# Tuning a nanobody against YjcQ, one side chain at a time

The target is the YjcQ protein from Fusobacteriales: MSLDTTIFRILKAIDVAYEENNFNFDETLNLKKLGISERRLILMLEQLKEKNYITGISTITSISGHIHIGINNPRLTLEGMDFLENNTTMKKAYKMLKEAKEWVPGM

The starting nanobody, numbered sequentially along its chain, is: EVQLVESGGGLVQPGRSLTLSCAASGFTFFLFLMGWYRQAPGKQRELVAAIVDEDQEYADSVKGRFTISRDNAKNSIYLQMNSLRPEDTALYYCAARDIDTGQSYWGQGTQVTVSS

Structure prediction before any mutation:
């Protein structure tokens, strides 16, 4: 799974959970469904927060190396919403959608 | 394993309505372009409607009469077919395309017959 697709899925999952008011960290950001390790997910959340794409989620690594997740109404910022609208995954999706009329299965 | 199961086909009179359903399993529904294709005897399979995220595309021949919709909670798409015409008679297939790889998956089809 590409980096753009993984970022898109994380942001979209947070946005959907916010709209439905049902955020649950392990279910919303499910490692098996995302196809990434916990370590990778934590890194990506830290980067998305630093880039101001998300808010309401914090990750804190203790001195012992344990990771703590703070939840306070997770949601996208305007920058995160803009990323969803313009990410490579959505561009591929639009291209496939427009091509659906022209694509004819061989047999 | 990706599986698509269509239902809702049948015999209807011209001018009537019919709703097709497609239940999907074996993949994350969000990452796929979903759609309906149809094939009449002696013709090539053609697009009827497709959906990804909030965006939809329709064949010109069905615009204004057919509506595609999606229910993420049920991992399903639907095709509402209004004002049916004899020319809509075909085997209707549910299809999914992986946005990343372009891989396509197809259901077995459900027959729609519009006849007096």
């Amino acid at each position: 799974m590409s980096l753009d697709t993984t970022i898109f899925r994380i942001l979209k999952a947070i946005d959907v959970a916010y709209e439905e008011n049902n955020f649950n960290f392990d279910e919303t950001l499910n490692l098996k469904k995302l196809g990434i390790s916990e370590r990778r997910l934590i890194l990506m959340l830290e980067q998305l927060k630093e880039k101001n794409y998300i808010t309401g989620i914090s990750t804190i690594t203790s001195i012992s190396g344990h990771i703590h997740i703070g939840i306070n109404n997770p949601r996208l910022t305007l920058e995160g919403m803009d990323f969803l609208e313009n990410n490579t995954t959505m561009k591929k999706a639009y291209k496939m959608l427009k091509e659906a009329k022209e694509w004819v299965p061989g047999m | 394993e990706v599986q698509l199961v269509e239902s809702g086909g049948g015999l209807v009179q011209p001018g009537r309505s019919l709703t097709l359903s497609c239940a999907a399993s074996g993949f994350t529904f969000f990452l796929f372009l979903m759609g309906w294709y149809r094939q009449a005897p002696g013709k090539q399979r053609e697009l009827v409607a497709a959906i990804v995220d909030e965006d939809q595309e329709y064949a010109d021949s069905v615009k204004g009469r057919f509506t595609i919709s999606r229910d993420n909670a049920k991992n399903s798409i639907y095709l509402q077919m209004n004002s049916l015409r004899p020319e809509d008679t075909a085997l209707y297939y549910c299809a999914a395309r992986d946005i990343d790889t372009g891989q396509s998956y197809w259901g077995q089809g459900t027959q729609v017959t519009v006849s007096s």

Every structure and binding outcome here is a computed prediction, with no experimental measurement behind it.

## 1. S104->I

The predicted affinity conferred by S104->I, in CDR3, roughly equals that of the starting design, which remains our reference. Neither version settles into a reliable pose on the target, so there are no contacts to explain this swap of a small hydroxyl group for a hydrophobic branch.

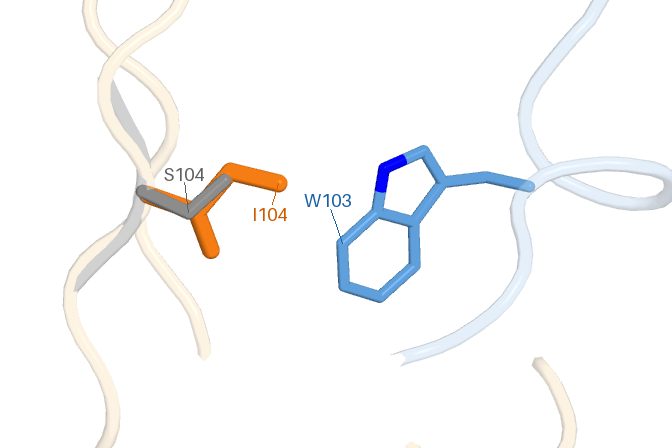
S104->I near target W103, with the old binder laid onto the new pose, the old side chain in gray, the new one in orange and the target in blue. Only one of the repeated predictions is pictured each time, with dashes for its possible hydrogen bonds; the text follows the consensus of the predictions, so the two can differ.

## 2. T28->N

Modelled binding under T28->N, in CDR1, is essentially preserved, and the reference stays. Threonine has no dependable placement against the target, and asparagine, another small polar residue, finds no consistent partner there.

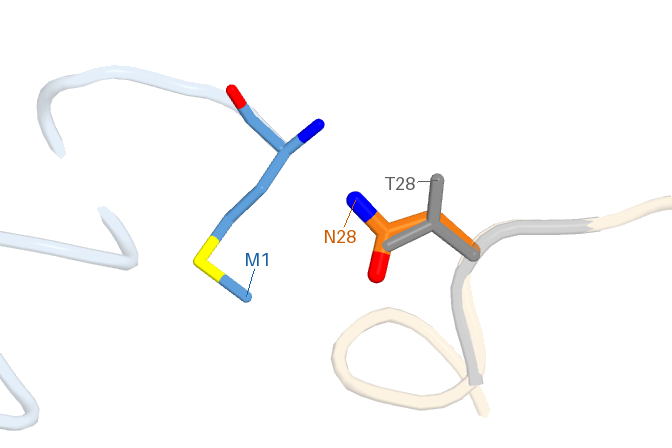
T28->N and target M1, with the old binder laid onto the new pose.

## 3. I99->V

The CDR3 change I99->V comes back about flat in predicted affinity and is not kept. Valine is one carbon smaller than isoleucine, but with neither version convincingly docked, the tie says little about what this position needs.

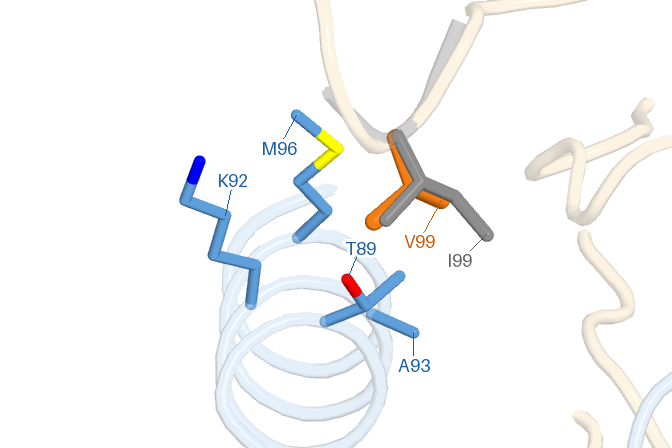
I99->V with target T89, K92, A93 and M96, the old binder overlaid on the new pose.

## 4. V52->F

In terms of predicted binding, V52->F in CDR2 is an improvement over the reference. A credible pose now emerges, with the binder's F52 resting against target F8, M90, A93 and Y94.

These helical residues form a largely hydrophobic patch. A phenyl ring offers more reach and surface than valine, and plausibly anchors the nanobody there. This variant becomes the reference.

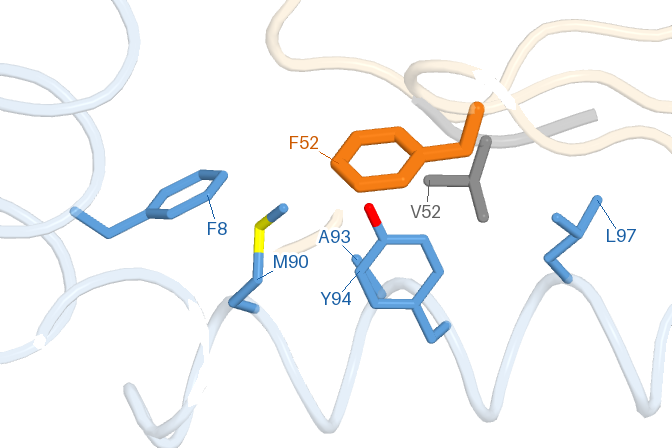
V52->F among target F8, M90, A93, Y94 and L97.

## 5. Y58->S

Next is Y58->S in CDR2, whose computed binding is on par with the reference. Both residues hydrogen-bond to target K101 through the backbone, which may be why the ring is dispensable. The binder's F52 loses contact with target F8 at no evident cost. The reference keeps tyrosine.

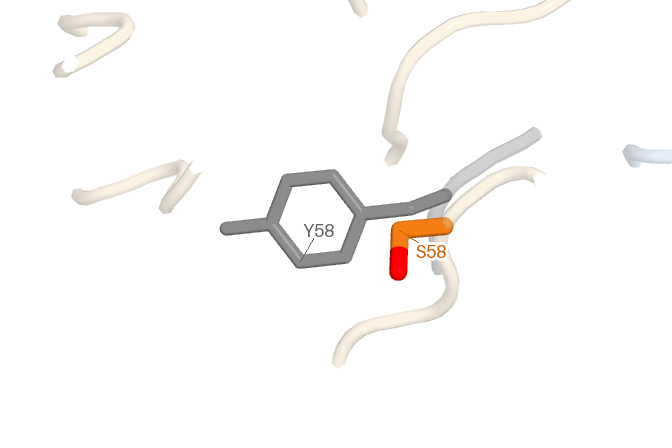
Y58->S, with no target residue close enough to be drawn.

## 6. T28->S

For the T28->S variant in CDR1, predicted affinity rises sharply relative to the reference. Threonine and serine both only graze target K33, so the local contacts do not explain the gain.

Elsewhere, the binder's I99 gains packing against target T89 and K92, while its E57 loses a salt bridge to target K98. Removing a methyl group may let the loops seat differently. S28 joins F52 in the new reference.

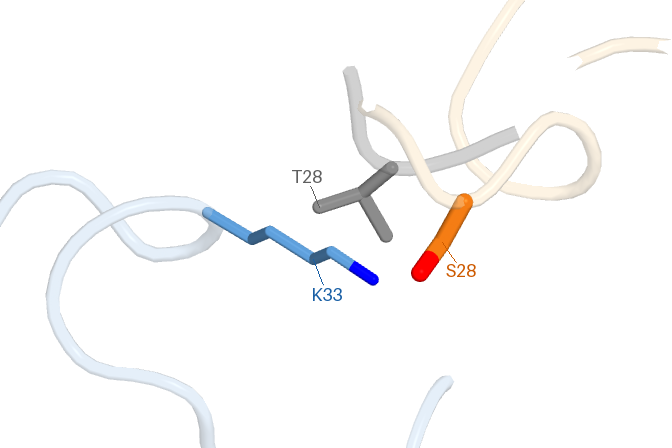
T28->S beside target K33.

## 7. A50->I

The predicted affinity conferred by A50->I, in CDR2, trails far behind that of the reference. Alanine lightly brushes target L97 and A100, whereas the isoleucine variant has no reliable pose. Those hydrophobic neighbors look inviting, but there is probably too little room for a bulky branched side chain. Alanine stays.

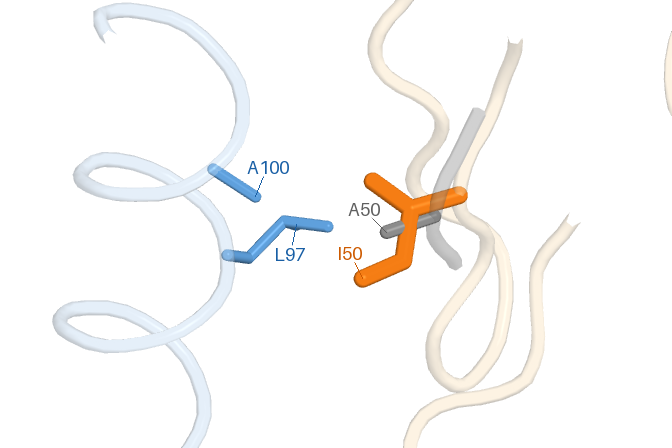
A50->I facing target L97 and A100.

## 8. L31->V

Modelled binding under L31->V, in CDR1, is severely impaired. Leucine lies against target F8, R9 and K12, while valine keeps F8 and R9 but no longer reaches K12. The shorter side chain likely covers too little of this helix face. A backbone hydrogen bond gained between binder Y58 and target K101 does not compensate, and the change is dropped.

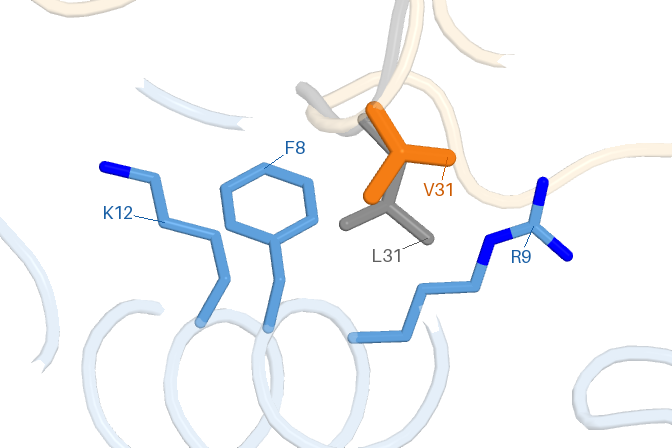
L31->V alongside target F8, R9 and K12.

## 9. R97->F

The CDR3 change R97->F sends predicted affinity steeply down. Arginine sits against target M96 and W103, and with phenylalanine the nanobody no longer docks convincingly. Arginine's long, flexible stem and flat tip can lie along methionine and tryptophan, a fit that a rigid ring may be unable to copy. R97 is retained.

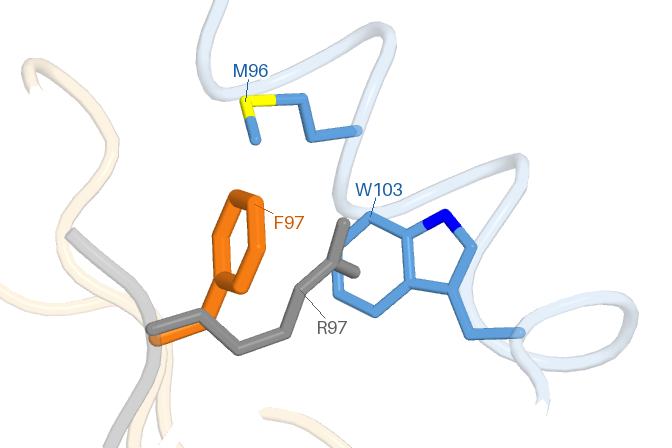
R97->F next to target M96 and W103.

## 10. F27->E

In terms of computed binding, F27->E in CDR1 is a step backward from the reference. Phenylalanine only skims target K33, whereas glutamate forms a salt bridge with target R9, and binder Y58 gains a backbone hydrogen bond to target K101.

These favorable-looking contacts do not account for the loss. One possibility is that the ring supports the shape of CDR1 itself. The reference keeps F27.

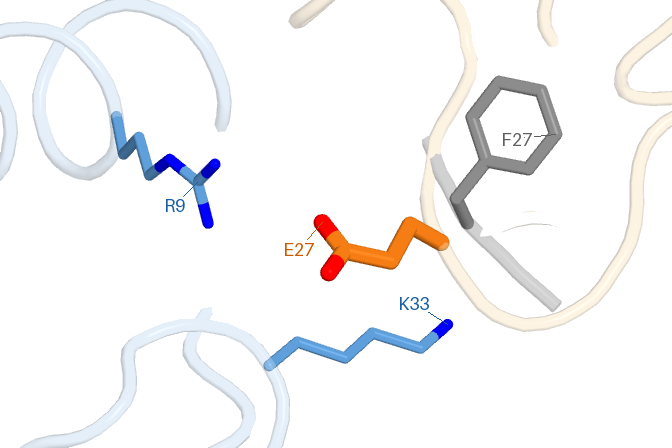
F27->E with target R9 and K33.

## 11. D100->Y

The D100->Y variant, in CDR3, is expected to bind far more weakly than the reference. Aspartate nestles against target T5, hydrogen-bonds to it, and makes a backbone hydrogen bond to target K92. Tyrosine leaves no trustworthy pose, perhaps because its large ring cannot fit where the compact carboxylate does. It is set aside.

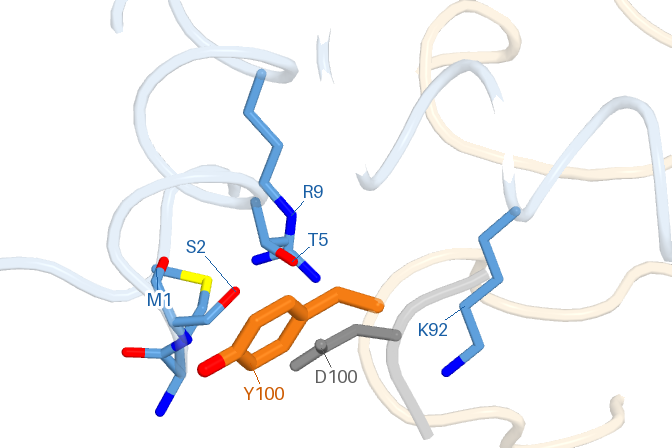
D100->Y laid onto the earlier design's pose, with target M1, S2, T5, R9 and K92.

## 12. I99->L

For the I99->L variant in CDR3, predicted affinity falls far below the reference. Isoleucine packs against target T89, K92, A93 and M96. Leucine trades the K92 packing for target F8 but keeps the rest, including a backbone hydrogen bond to K92. Binder E57 also regains its salt bridge to target K98.

The two side chains are isomers, so the penalty probably reflects shape, specifically where the chain branches. Isoleucine stays.

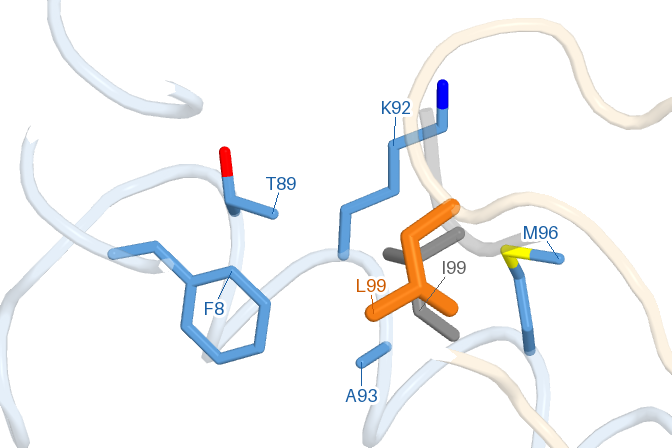
I99->L among target F8, T89, K92, A93 and M96.

## 13. D100->K

The computed affinity conferred by D100->K, in CDR3, trails that of the reference by a wide margin. Aspartate's hydrogen bonds to target T5 and K92 give way to an uncertain pose. Lysine may be repelled by nearby positive residues such as target R9, but neutral tyrosine also fares badly, so losing the short acidic side chain is the simpler explanation. D100 remains.

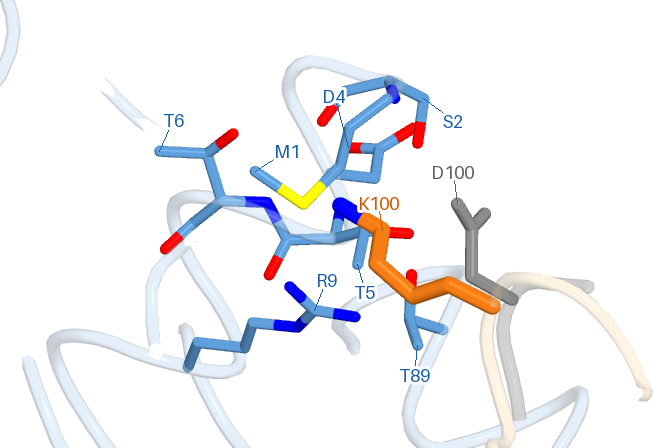
D100->K laid onto the earlier design's pose, with target residues including S2, D4, T5, R9 and T89.

## 14. F52->I

Predicted binding under F52->I, in CDR2, is greatly impaired. Without the ring against target F8, M90, A93 and Y94, the nanobody lacks a dependable pose, just as it does with valine here. Hydrophobicity alone seems insufficient, and the patch probably needs the ring's reach or flat face. F52 is kept.

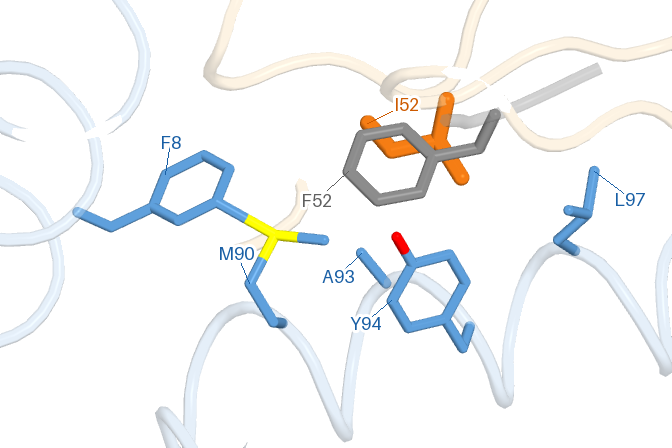
F52->I facing target F8, M90, A93, Y94 and L97.

## 15. L31->F

The CDR1 change L31->F sends predicted affinity strongly up. Like leucine, phenylalanine contacts target F8 and R9, but it exchanges K12 for A13 and L34. The larger ring plausibly fills this hydrophobic recess more completely. Since it too gives up K12, valine's trouble is more likely its size than that particular contact.

Elsewhere, binder E57 recovers its salt bridge to target K98, binder D100 gains a hydrogen bond to target S2, and binder F30 stops packing against target K12. This variant becomes the reference.

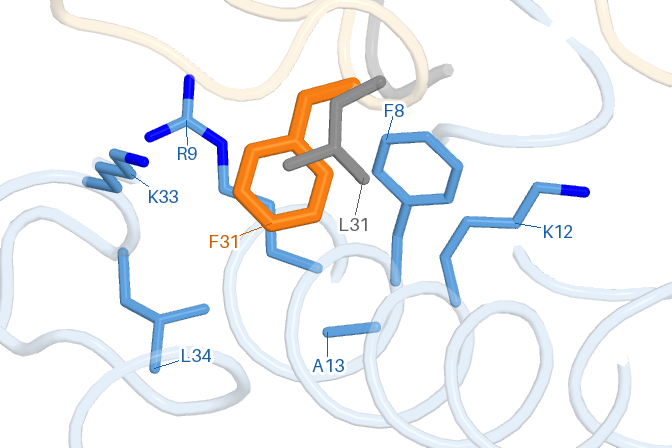
L31->F among target F8, R9, K12, A13, K33 and L34.

## 16. F31->D

In terms of modelled binding, F31->D in CDR1 is a large step backward from the reference. The ring's packing against target F8, R9, A13 and L34 is gone, and no reliable pose remains. Despite the positive charges nearby, this site appears to need nonpolar bulk that aspartate cannot supply. F31 stays.

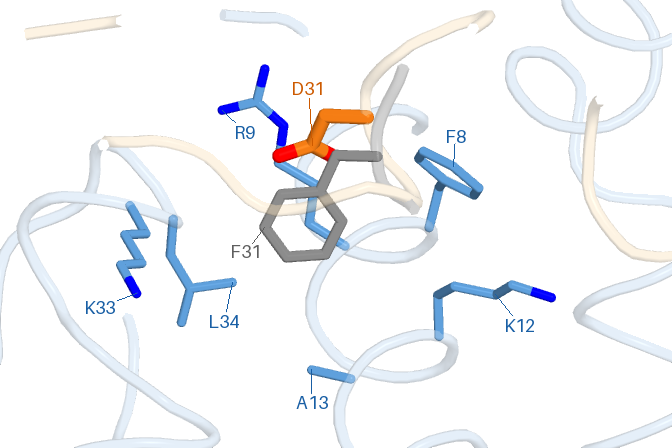
F31->D laid onto the earlier design's pose, with target F8, R9, K12, A13, K33 and L34.

## What YjcQ wants from a binder

The best design combines T28->S, L31->F and V52->F, and is predicted to bind far better than the start, with a confidently modelled interface: EVQLVESGGGLVQPGRSLTLSCAASGFSFFFFLMGWYRQAPGKQRELVAAIFDEDQEYADSVKGRFTISRDNAKNSIYLQMNSLRPEDTALYYCAARDIDTGQSYWGQGTQVTVSS

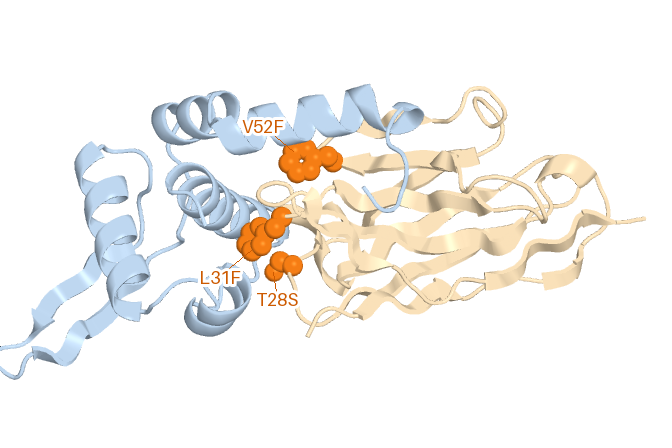
The whole final complex, with the target in pale blue, the binder in pale orange and the side chains changed by T28->S, L31->F and V52->F as orange spheres.

The predictions favor two aromatic anchors that meet at target F8. The binder's F52 also covers target M90, A93 and Y94, while its F31 reaches target R9, A13 and L34. The smaller side chains tried do worse at both positions. Serine is favored over threonine at binder position 28, apparently for an indirect reason.

In CDR3, the predictions favor a long arginine at 97 against target M96 and W103, isoleucine at 99 along the target helix from T89 to M96, and a short aspartate at 100 that hydrogen-bonds to target S2 and T5.

The model also shows contacts that no variant tests directly. The binder's framework residues Y37 and W106 lie against target W103 and P105. Its acidic D53, E57, D60 and D98 pair with target K12, K98, K101 and R9, respectively.

On the binder, the predictions argue against branched bulk at 50, phenylalanine at 97, leucine at 99, and tyrosine or lysine at 100. They also disfavor trading the rings at 27 and 31 for acids, even with positive target residues close by.